# Fitting an antibody to cystatin Hv-CPI6

The starting design is an antibody Fv whose heavy chain (HC) and light chain (LC) sit across the N-terminal tail and nearby strands of the target, cystatin Hv-CPI6 from Cucumis.

Target: MGRAEPIKDVNDSEVKFAAGQAVKIHNDQKHDTLVFIRVVNGLKQEVDTAKLYSLLIEATNGDGTHWGYIAKIKLWPKAPSHYDPYSHTFELISWEDPLKFWN

Starting design: VH: EVQLVESGGGLVQPGGSLRLSCVASGFTFSSYAMNWVRQAPGKGLEWLSYISSSGSSIYYADSVKGRFTISRDNAKNSMYLQMNSLRAEDTAVYYCVRELDPDEIDEITNAFGSWGQGTLVTVSS VL: DIVMTQSPLSLPVTPGEPASISCRSSQSLLQVGVTFLDWYLQKPGQSPQLLIYLASKRASGVPDRFSGSGSGTDFTLKISRVEAEDVGVYYCMQSLDDPTFGQGTRLEIK

Co-folded model of the target and the binder:
């Protein structure tokens, strides 16, 4: 397990992709309809051959109110294949109920 | 039992070099990030360097950047600190430090859970 | 660097009495529900040992008389009843960024 470090650029493409996948997996698992807005801040860690992102995610269900969700999502690269040479494997580790989030 | 044993300290002249070693046992060394921390005689604690479990991420305090090099050999359960261009202010006890082992993803912490006994480096004419 | 400021720097106490040590950080140590503030004790002639992590969690083997509190920038370590074995120097440390320590608080028996 590596040191938990602040994510310096929350707009980094891998960070946004991980956050989007966390929202998607949450929606599928809980039959929810959240829309990802942005990553507010987060931590990253090395865990064996994977990365663990702990993200504060801003999202909405379309009612004009934005909520902050804390998600832990683990990702690691899959071995490239002829069918999917650039894919990642994602596992949503935890999803916490929202914090009231300004506007 | 987690054990961290530092060695390689001693007396060295200003401008000289020294290599510290830390041998680990009682845990899976290759799974843990490691740190060096020092303490000048009668003074407080100063973090010096970090190395990730694979060695792919390395950080240094500004006070030692460019002069000290951290490395590890996971096959030998060992971490090293190569110290070059030593100065009188580098005189200190040097500690090998392992981060706390939280259950994998339940608690996120960077706390220093295990410390070696330290090895004394004296830089003097 | 995040600056850590401890007070008092010297703390003489009578055994059996409570003690309290303050630590302040130059910026918030709270991120995604995690507070990166830890406390260490260095007993005379020994290496530092972890007392408290995540501002308030006791490390393994640490007696219940030690407690930590605070979030954000202001933190406190309390000892409900000081014992002779508690003598030493107490350090707070932030680990949100490159780790930095407070100056230390020397706890001594009067």
């Amino acid at each position: 397990m590596g040191r938990a470090e602040p994510i310096k650029d929350v707009n980094d493409s891998e960070v946004k992709f991980a956050a989007g996948q966390a929202v998607k997996i949450h929606n599928d698992q809980k039959h929810d309809t959240l829309v990802f807005i942005r990553v507010v801040n987060g931590l990253k860690q090395e865990v064996d051959t994977a990365k663990l992102y702990s993200l504060l995610i801003e999202a909405t269900n379309g009612d004009g109110t934005h909520w902050g969700y804390i998600a832990k999502i683990k990702l690691w690269p899959k071995a490239p294949s002829h069918y999917d040479p650039y894919s990642h494997t994602f596992e949503l580790i935890s999803w916490e109920d929202p914090l009231k989030f300004w506007n | 039992e987690v054990q961290l044993v530092e060695s390689g300290g001693g007396l060295v002249q200003p401008g000289g070099s020294l290599r510290l070693s830390c041998v680990a046992s009682g845990f899976t060394f290759s799974s843990y990030a490691m740190n060096w921390v020092r303490q000048a005689p009668g003074k407080g604690l100063e973090w010096l360097s970090y190395i990730s479990s694979s060695g792919s991420s390395i950080y240094y305090a500004d006070s030692v950047k460019g002069r000290f090099t951290i490395s590890r050999d996971n096959a030998k359960n060992s971490m090293y600190l190569q110290m070059n261009s030593l100065r009188a202010e580098d005189t200190a006890v040097y500690y090998c430090v392992r981060e706390l082992d939280p259950d994998e993803i339940d608690e996120i912490t960077n706390a220093f859970g295990s410390w070696g006994q330290g090895t004394l480096v004296t830089v003097s004419s | 660097d995040i600056v850590m400021t401890q007070s008092p720097l010297s703390l003489p106490v009578t055994p059996g009495e409570p003690a309290s040590i303050s630590c302040r950080s130059s910026q918030s140590l709270l991120q995604v529900g995690v507070t990166f503030l830890d406390w260490y004790l260095q007993k005379p002639g020994q290496s530092p040992q972890l007392l408290i992590y995540l501002a308030s969690k006791r490390a393994s083997g640490v007696p219940d008389r030690f407690s930590g509190s605070g979030s954000g920038t202001d933190f406190t370590l309390k000892i409900s009843r000081v014992e002779a074995e508690d003598v030493g120097v107490y350090y707070c440390m932030q680990s949100l960024d490159d780790p930095t320590f407070g100056q230390g608080t020397r706890l001594e028996i009067k």

Numbering runs sequentially along each chain, and residues without an HC or LC label belong to the target. All structures here are predicted, and the binding verdicts are computed from them, not measured.

The HC loops hydrogen-bond to the tail's backbone at Met1, Arg3 and Ala4, while LC Asp98 forms a salt bridge with Arg3. CDR-L1 and HC Ile108 cover the strand surface around Leu43. Each new design is made from, and compared with, the best design so far, and only advantageous changes carry forward.

## Design 1

Problem: HC Tyr50 lies against Arg3 and hydrogen-bonds to its backbone, while LC Gln31 touches Asn41 and Leu43. What follows from HC Tyr50 to Asn with LC Gln31 to Ser?

Solution: The pair is predicted to be tolerated, changing little, so the starting design stays. Both smaller residues only graze the target, but new hydrogen bonds from HC Ser52 to Glu46 and HC Ser53 to Met1 may compensate.

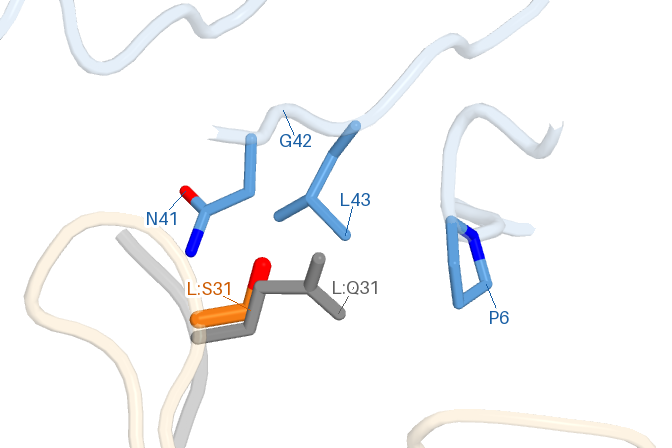
LC Gln31 to Ser, with the old side chain gray, the new one orange, and target Pro6, Asn41, Gly42 and Leu43 blue. Dashes in these pictures mark polar contacts in a single prediction; the description keeps to bonds found in a majority of the models.

## Design 2

Problem: In CDR-H3, HC Asn110 rests against Arg3 and Ala4 and hydrogen-bonds to the Ala4 backbone. How does HC Asn110 to Phe fare?

Solution: It is predicted to be severely damaging. The antibody cannot be placed reliably, plausibly because the ring crowds the tail and cannot supply that hydrogen bond.

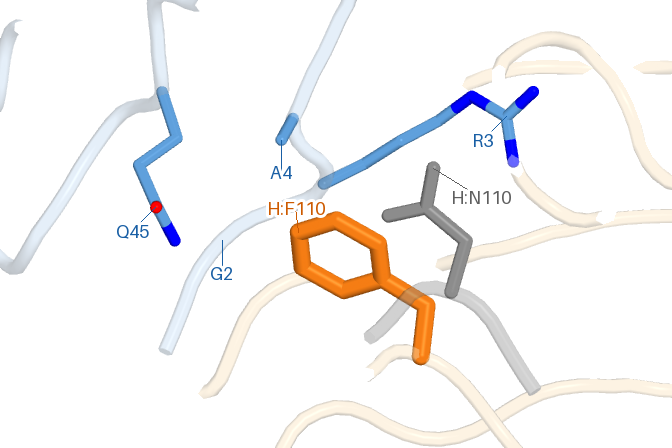
HC Asn110 to Phe, with target Gly2, Arg3, Ala4 and Gln45.

## Design 3

Problem: HC Ala33 grazes Met1, and HC Ser52 has no consistent contact. What do HC Ala33 to Gln and HC Ser52 to Tyr do?

Solution: They are predicted to be tolerated, without gain, and are not kept. The glutamine hydrogen-bonds to the Arg3 backbone, and the tyrosine bonds to Glu5 while touching Arg3 and Glu46. However, Arg3 loses its HC Tyr50 hydrogen bond and LC Asp98 salt bridge, suggesting an even trade.

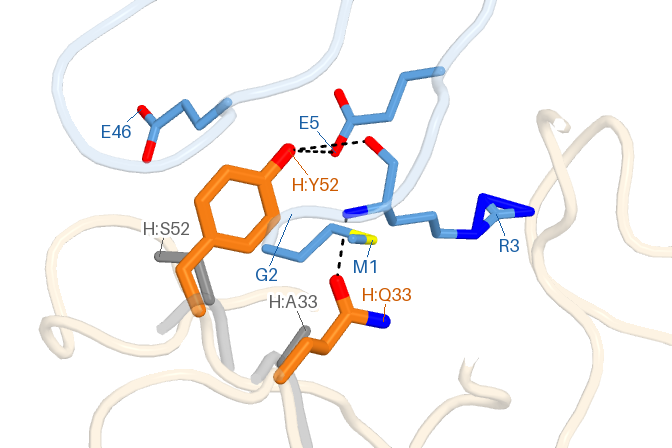
HC Ser52 to Tyr and HC Ala33 to Gln, with target Met1, Arg3, Glu5 and Glu46.

## Design 4

Problem: HC Ile108 contacts Leu43 and Lys72, and LC Gln31 meets Asn41 and Leu43. What about HC Ile108 to Tyr with LC Gln31 to Arg?

Solution: This combination is predicted to be very damaging, and no dependable binding arrangement emerges. Either larger side chain might crowd Leu43.

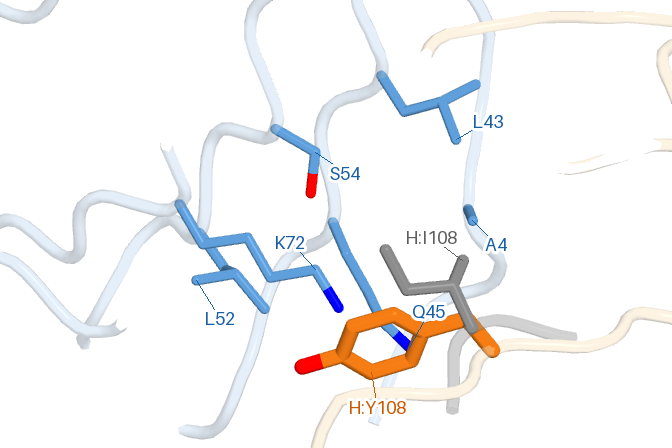
HC Ile108 to Tyr, with target Leu43, Gln45, Leu52, Ser54 and Lys72.

## Design 5

Problem: In CDR-H3, HC Glu104 has no lasting contact, and HC Asp106 brushes Lys72. What comes of HC Glu104 to Trp with HC Asp106 to Asn?

Solution: Predicted to be advantageous, the pair gives the new best design so far. The tryptophan lies against Met1, Val47, Leu52 and Lys74, the asparagine makes no steady contact, and HC Ser53 gains a hydrogen bond to the Met1 backbone. Covering nonpolar surface may help, as may shedding negative charge, but neither mutation is tested alone.

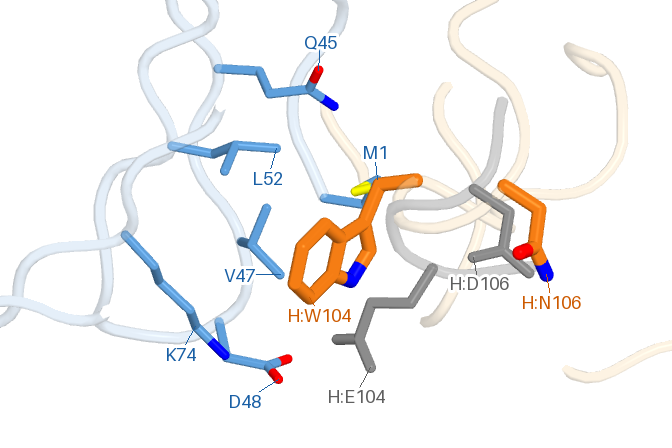
HC Glu104 to Trp and HC Asp106 to Asn, with target Met1, Val47, Leu52 and Lys74.

## Design 6

Problem: LC Gln31 touches Asn41 and Leu43, while LC Pro99 just reaches Arg3. How do LC Gln31 to Ser and LC Pro99 to Gln perform?

Solution: Together they are predicted to be highly damaging, leaving the antibody's position uncertain. Since the serine is tolerated in design 1, suspicion falls on losing the proline, which may shape CDR-L3 beside the Arg3 salt bridge.

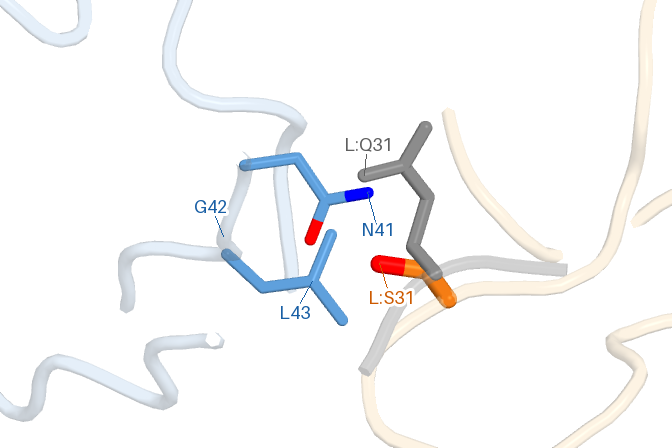
LC Gln31 to Ser, with target Asn41, Gly42 and Leu43.

## Design 7

Problem: HC Asn110 contacts Arg3 and hydrogen-bonds to the Ala4 backbone. What does HC Asn110 to Asp do?

Solution: In this setting it is predicted to be severely damaging, with no trustworthy placement. Size hardly changes, so the loop as it now sits may accommodate the added charge poorly.

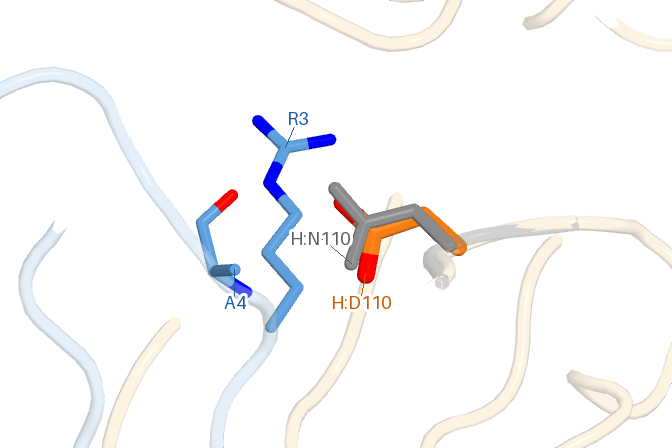
HC Asn110 to Asp, overlaid on the earlier pose with target Arg3 and Ala4.

## Design 8

Problem: HC Asp101, in CDR-H3, makes no regular contact with the target. What is the effect of HC Asp101 to Asn?

Solution: The mutation is predicted to be damaging. The asparagine makes no regular contact either, so the contacts do not explain the result.

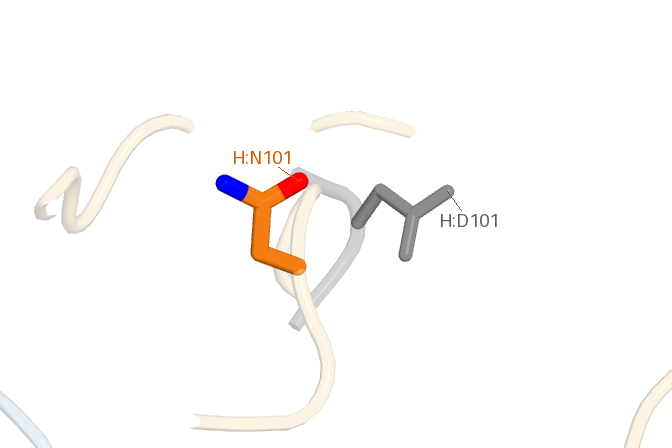
HC Asp101 to Asn, with no target residue near enough to draw.

## Design 9

Problem: HC Ser52 now grazes Met1, while HC Asn110 holds Arg3 and the Ala4 backbone. What happens with HC Ser52 to Thr and HC Asn110 to Ser?

Solution: The design is predicted to be very damaging to binding, and its contacts cannot be read reliably. Serine may be too short to reach Ala4, although the threonine could also contribute.

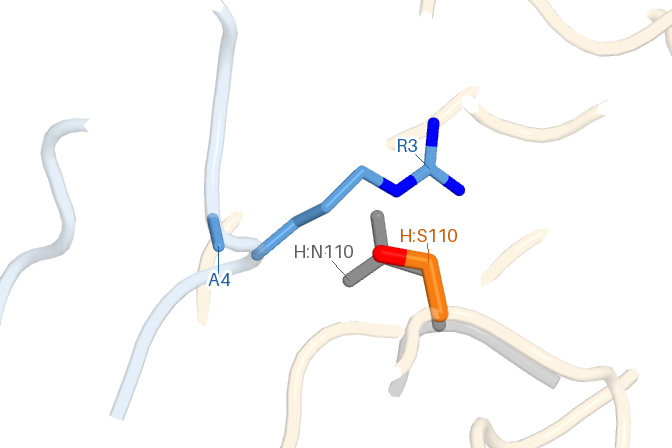
HC Asn110 to Ser, with target Arg3 and Ala4.

## Design 10

Problem: HC Asp103, in CDR-H3, has no consistent partner on the target. How does HC Asp103 to Leu fare?

Solution: This single mutation is predicted to be strongly advantageous and joins the best design so far. The leucine settles against Val47, Ala50, Leu52 and Lys74, a largely nonpolar patch that probably suits it better than a carboxylate. The antibody also shifts: HC Pro102 meets Gln45 and Val47, and HC Asn106 hydrogen-bonds to Lys74, while HC Trp104 leaves Met1 and Val47, and HC Tyr59 stops resting against Glu5.

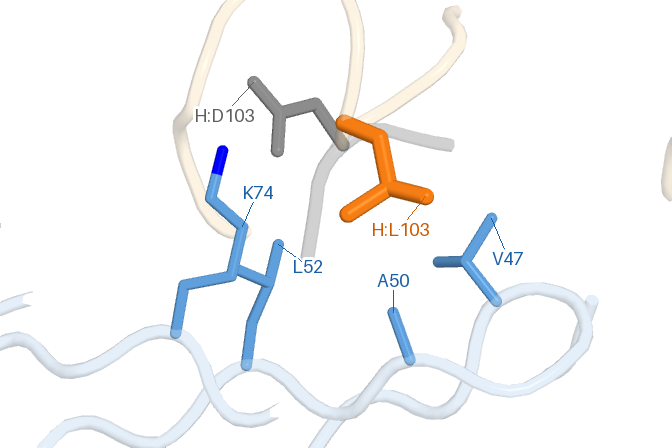
HC Asp103 to Leu, with the old binder overlaid on the new pose beside target Val47, Ala50, Leu52 and Lys74.

## Design 11

Problem: HC Asp101 now brushes Val47, and HC Asn110 touches Arg3 and hydrogen-bonds to Gln45 and the Ala4 backbone. What do HC Asp101 to Asn and HC Asn110 to Asp do together?

Solution: The pair is predicted to be advantageous and is carried forward, although each was damaging alone earlier. Both positions keep their contacts, and HC Ile108 gains contact with Leu43. The swap preserves net charge while moving an acid beside Arg3, which may suit the shifted pose. Whether the pairing or the new setting matters more is unresolved.

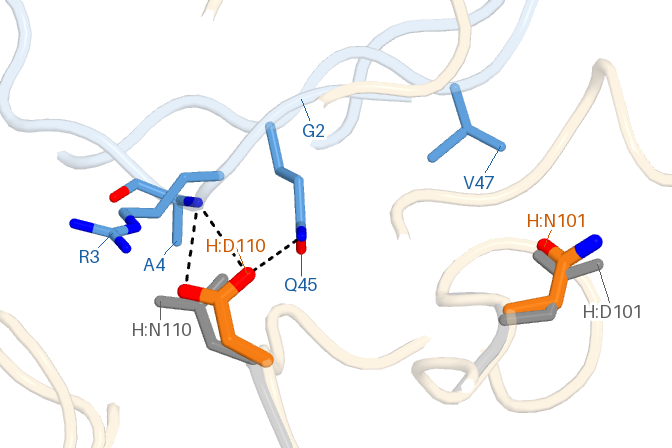
HC Asn110 to Asp and HC Asp101 to Asn, with target Arg3, Ala4, Gln45 and Val47.

## Design 12

Problem: HC Ser31 hydrogen-bonds to Asp48, and HC Tyr50 lies against Arg3, bonding to its backbone. What results from HC Ser31 to Pro with HC Tyr50 to His?

Solution: These mutations are predicted to be highly damaging. Histidine preserves the Arg3 interactions, but proline loses the Asp48 bond and only skims Met1. Contacts of HC Glu99 with Met1 and HC Ile108 with Gln45 also disappear. Proline seems the likelier cause, though it is not isolated.

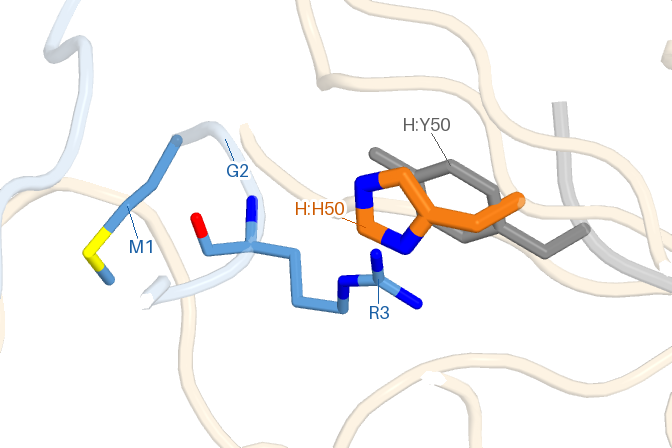
HC Tyr50 to His, with target Met1, Gly2 and Arg3.

## Design 13

Problem: HC Pro102 contacts Met1, Gln45 and Val47, while HC Ile108 covers Leu43, Gln45 and Leu52 through Ser54. What about HC Pro102 to Leu with HC Ile108 to Ser?

Solution: The change is predicted to be severely damaging, and no convincing complex emerges. Leucine may loosen the loop, while serine probably gives up nonpolar contact.

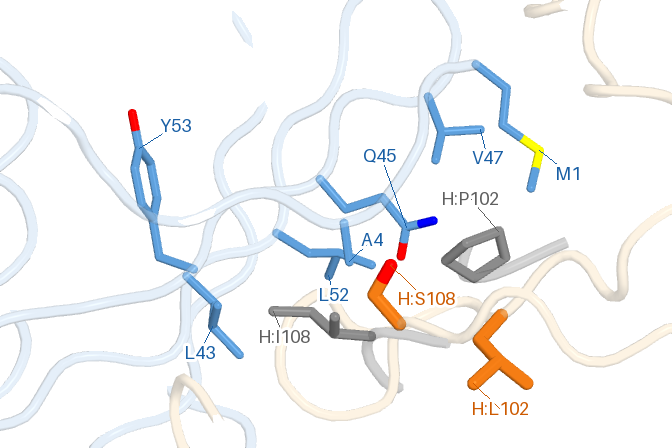
HC Ile108 to Ser and HC Pro102 to Leu, overlaid on the earlier pose with target Met1, Leu43, Gln45, Val47 and Leu52.

## Design 14

Problem: HC Tyr59 leans on Arg3, and HC Asn106 hydrogen-bonds to Lys74 and touches Ile93. How do HC Tyr59 to Gln and HC Asn106 to Thr perform?

Solution: They are predicted to be very damaging. The glutamine hydrogen-bonds to Glu5, but the threonine merely grazes Leu52. Gains elsewhere, including a bond from HC Asn35 to Arg3, apparently cannot offset lost bonds to Lys74, Asp48 and the Met1 backbone.

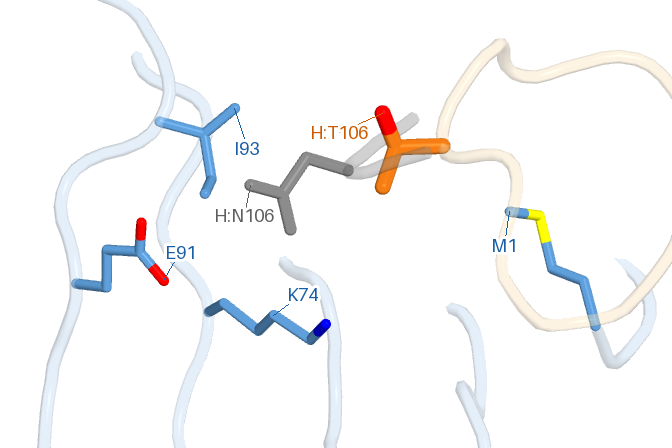
HC Asn106 to Thr, with target Met1, Lys74, Glu91 and Ile93.

## Design 15

Problem: HC Glu99 touches Met1, and LC Phe36 sits against Ala4 and Leu43. What follows from HC Glu99 to Lys with LC Phe36 to Gln?

Solution: Predicted to be highly damaging, the pair leaves the binding geometry unresolved. Reversing a charge near the tail or removing a ring from nonpolar neighbours could each be responsible.

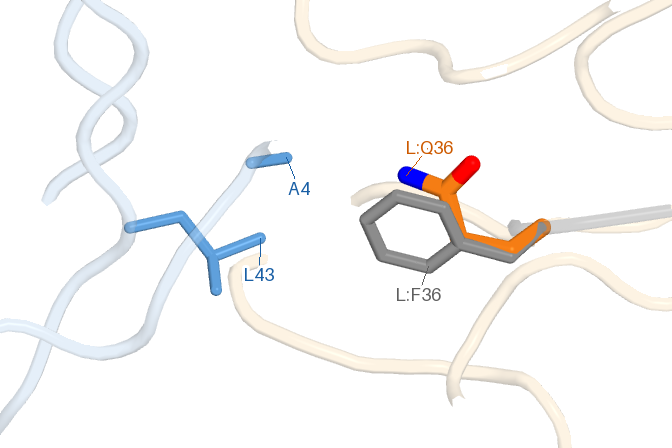
LC Phe36 to Gln, overlaid on the earlier pose with target Ala4 and Leu43.

## Design 16

Problem: LC Gln31 rests against Leu43. What does LC Gln31 to Arg do alone?

Solution: It is predicted to be severely damaging, with no reliable placement. A long, charged side chain may fit poorly beside Leu43, which could also account for design 4.

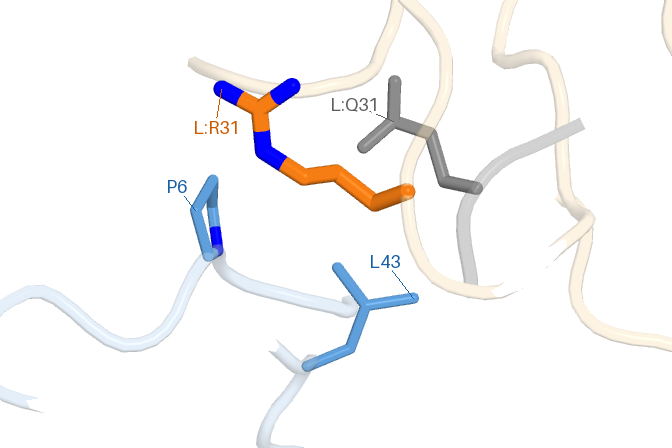
LC Gln31 to Arg, with target Pro6 and Leu43.

## Design 17

Problem: HC Leu103 contacts Val47, Ala50, Leu52 and Lys74, and the LC Gly33 backbone hydrogen-bonds to Lys72. What comes of HC Leu103 to Arg with LC Gly33 to Val?

Solution: This combination is predicted to be very damaging, and the complex cannot be modelled with confidence. Arginine would bring positive charge to a nonpolar patch beside Lys74, and valine may distort the CDR-L1 backbone.

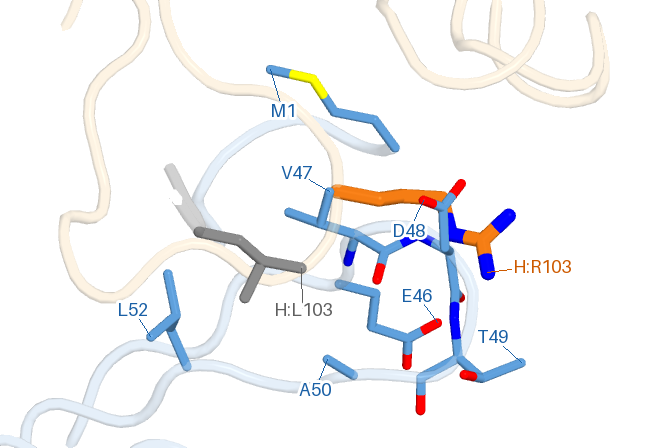
HC Leu103 to Arg, overlaid on the earlier pose with target Val47, Asp48, Ala50 and Leu52.

## What the target asks of a binder

The overall best is design 11, which has a confidently modelled interface and is predicted to be far better than the start. Its mutations all lie in CDR-H3: HC Asp101 to Asn, HC Asp103 to Leu, HC Glu104 to Trp, HC Asp106 to Asn and HC Asn110 to Asp.

Final design: VH: EVQLVESGGGLVQPGGSLRLSCVASGFTFSSYAMNWVRQAPGKGLEWLSYISSSGSSIYYADSVKGRFTISRDNAKNSMYLQMNSLRAEDTAVYYCVRELNPLWINEITDAFGSWGQGTLVTVSS VL: DIVMTQSPLSLPVTPGEPASISCRSSQSLLQVGVTFLDWYLQKPGQSPQLLIYLASKRASGVPDRFSGSGSGTDFTLKISRVEAEDVGVYYCMQSLDDPTFGQGTRLEIK

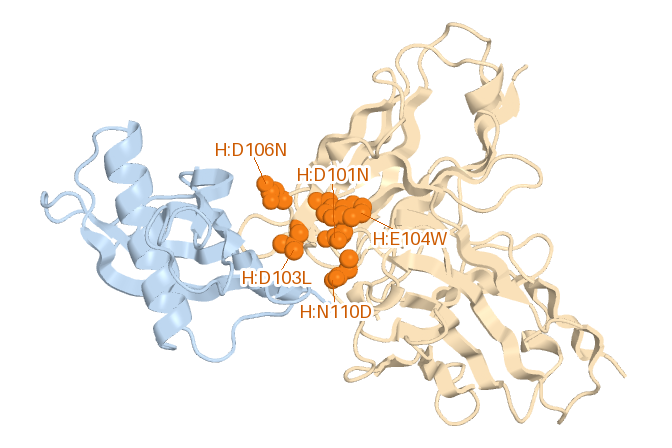
The final complex, with the target pale blue, the binder pale orange and side chains that differ from the start as orange spheres.

The predictions favor nonpolar side chains over the target's strands. The clearest case is HC Leu103 against Val47, Ala50 and Leu52. HC Pro102 adjoins it, while HC Ile108, LC Val32 and LC Phe36 surround Leu43. HC Trp104 is retained but is not among the final steady contacts.

Around this surface, the models favor polar partners: HC Ser31 for Asp48, HC Asn106 for Lys74 and the LC Gly33 backbone for Lys72. HC Ser53, HC Tyr50 and HC Asp110 hydrogen-bond to the tail's backbone, and LC Asp98 pairs with Arg3. HC position 110 suits a compact polar residue, with Asp favored only alongside HC Asn101 and HC Leu103.

The predictions argue against Phe at HC 110 and Arg at LC 31. Less certainly, because those mutations come in pairs, they discourage making the nonpolar contact residues polar or replacing HC Pro102, LC Pro99 or LC Gly33. Overall, they favor covering the nonpolar strand surface while preserving the bonds that hold the tail.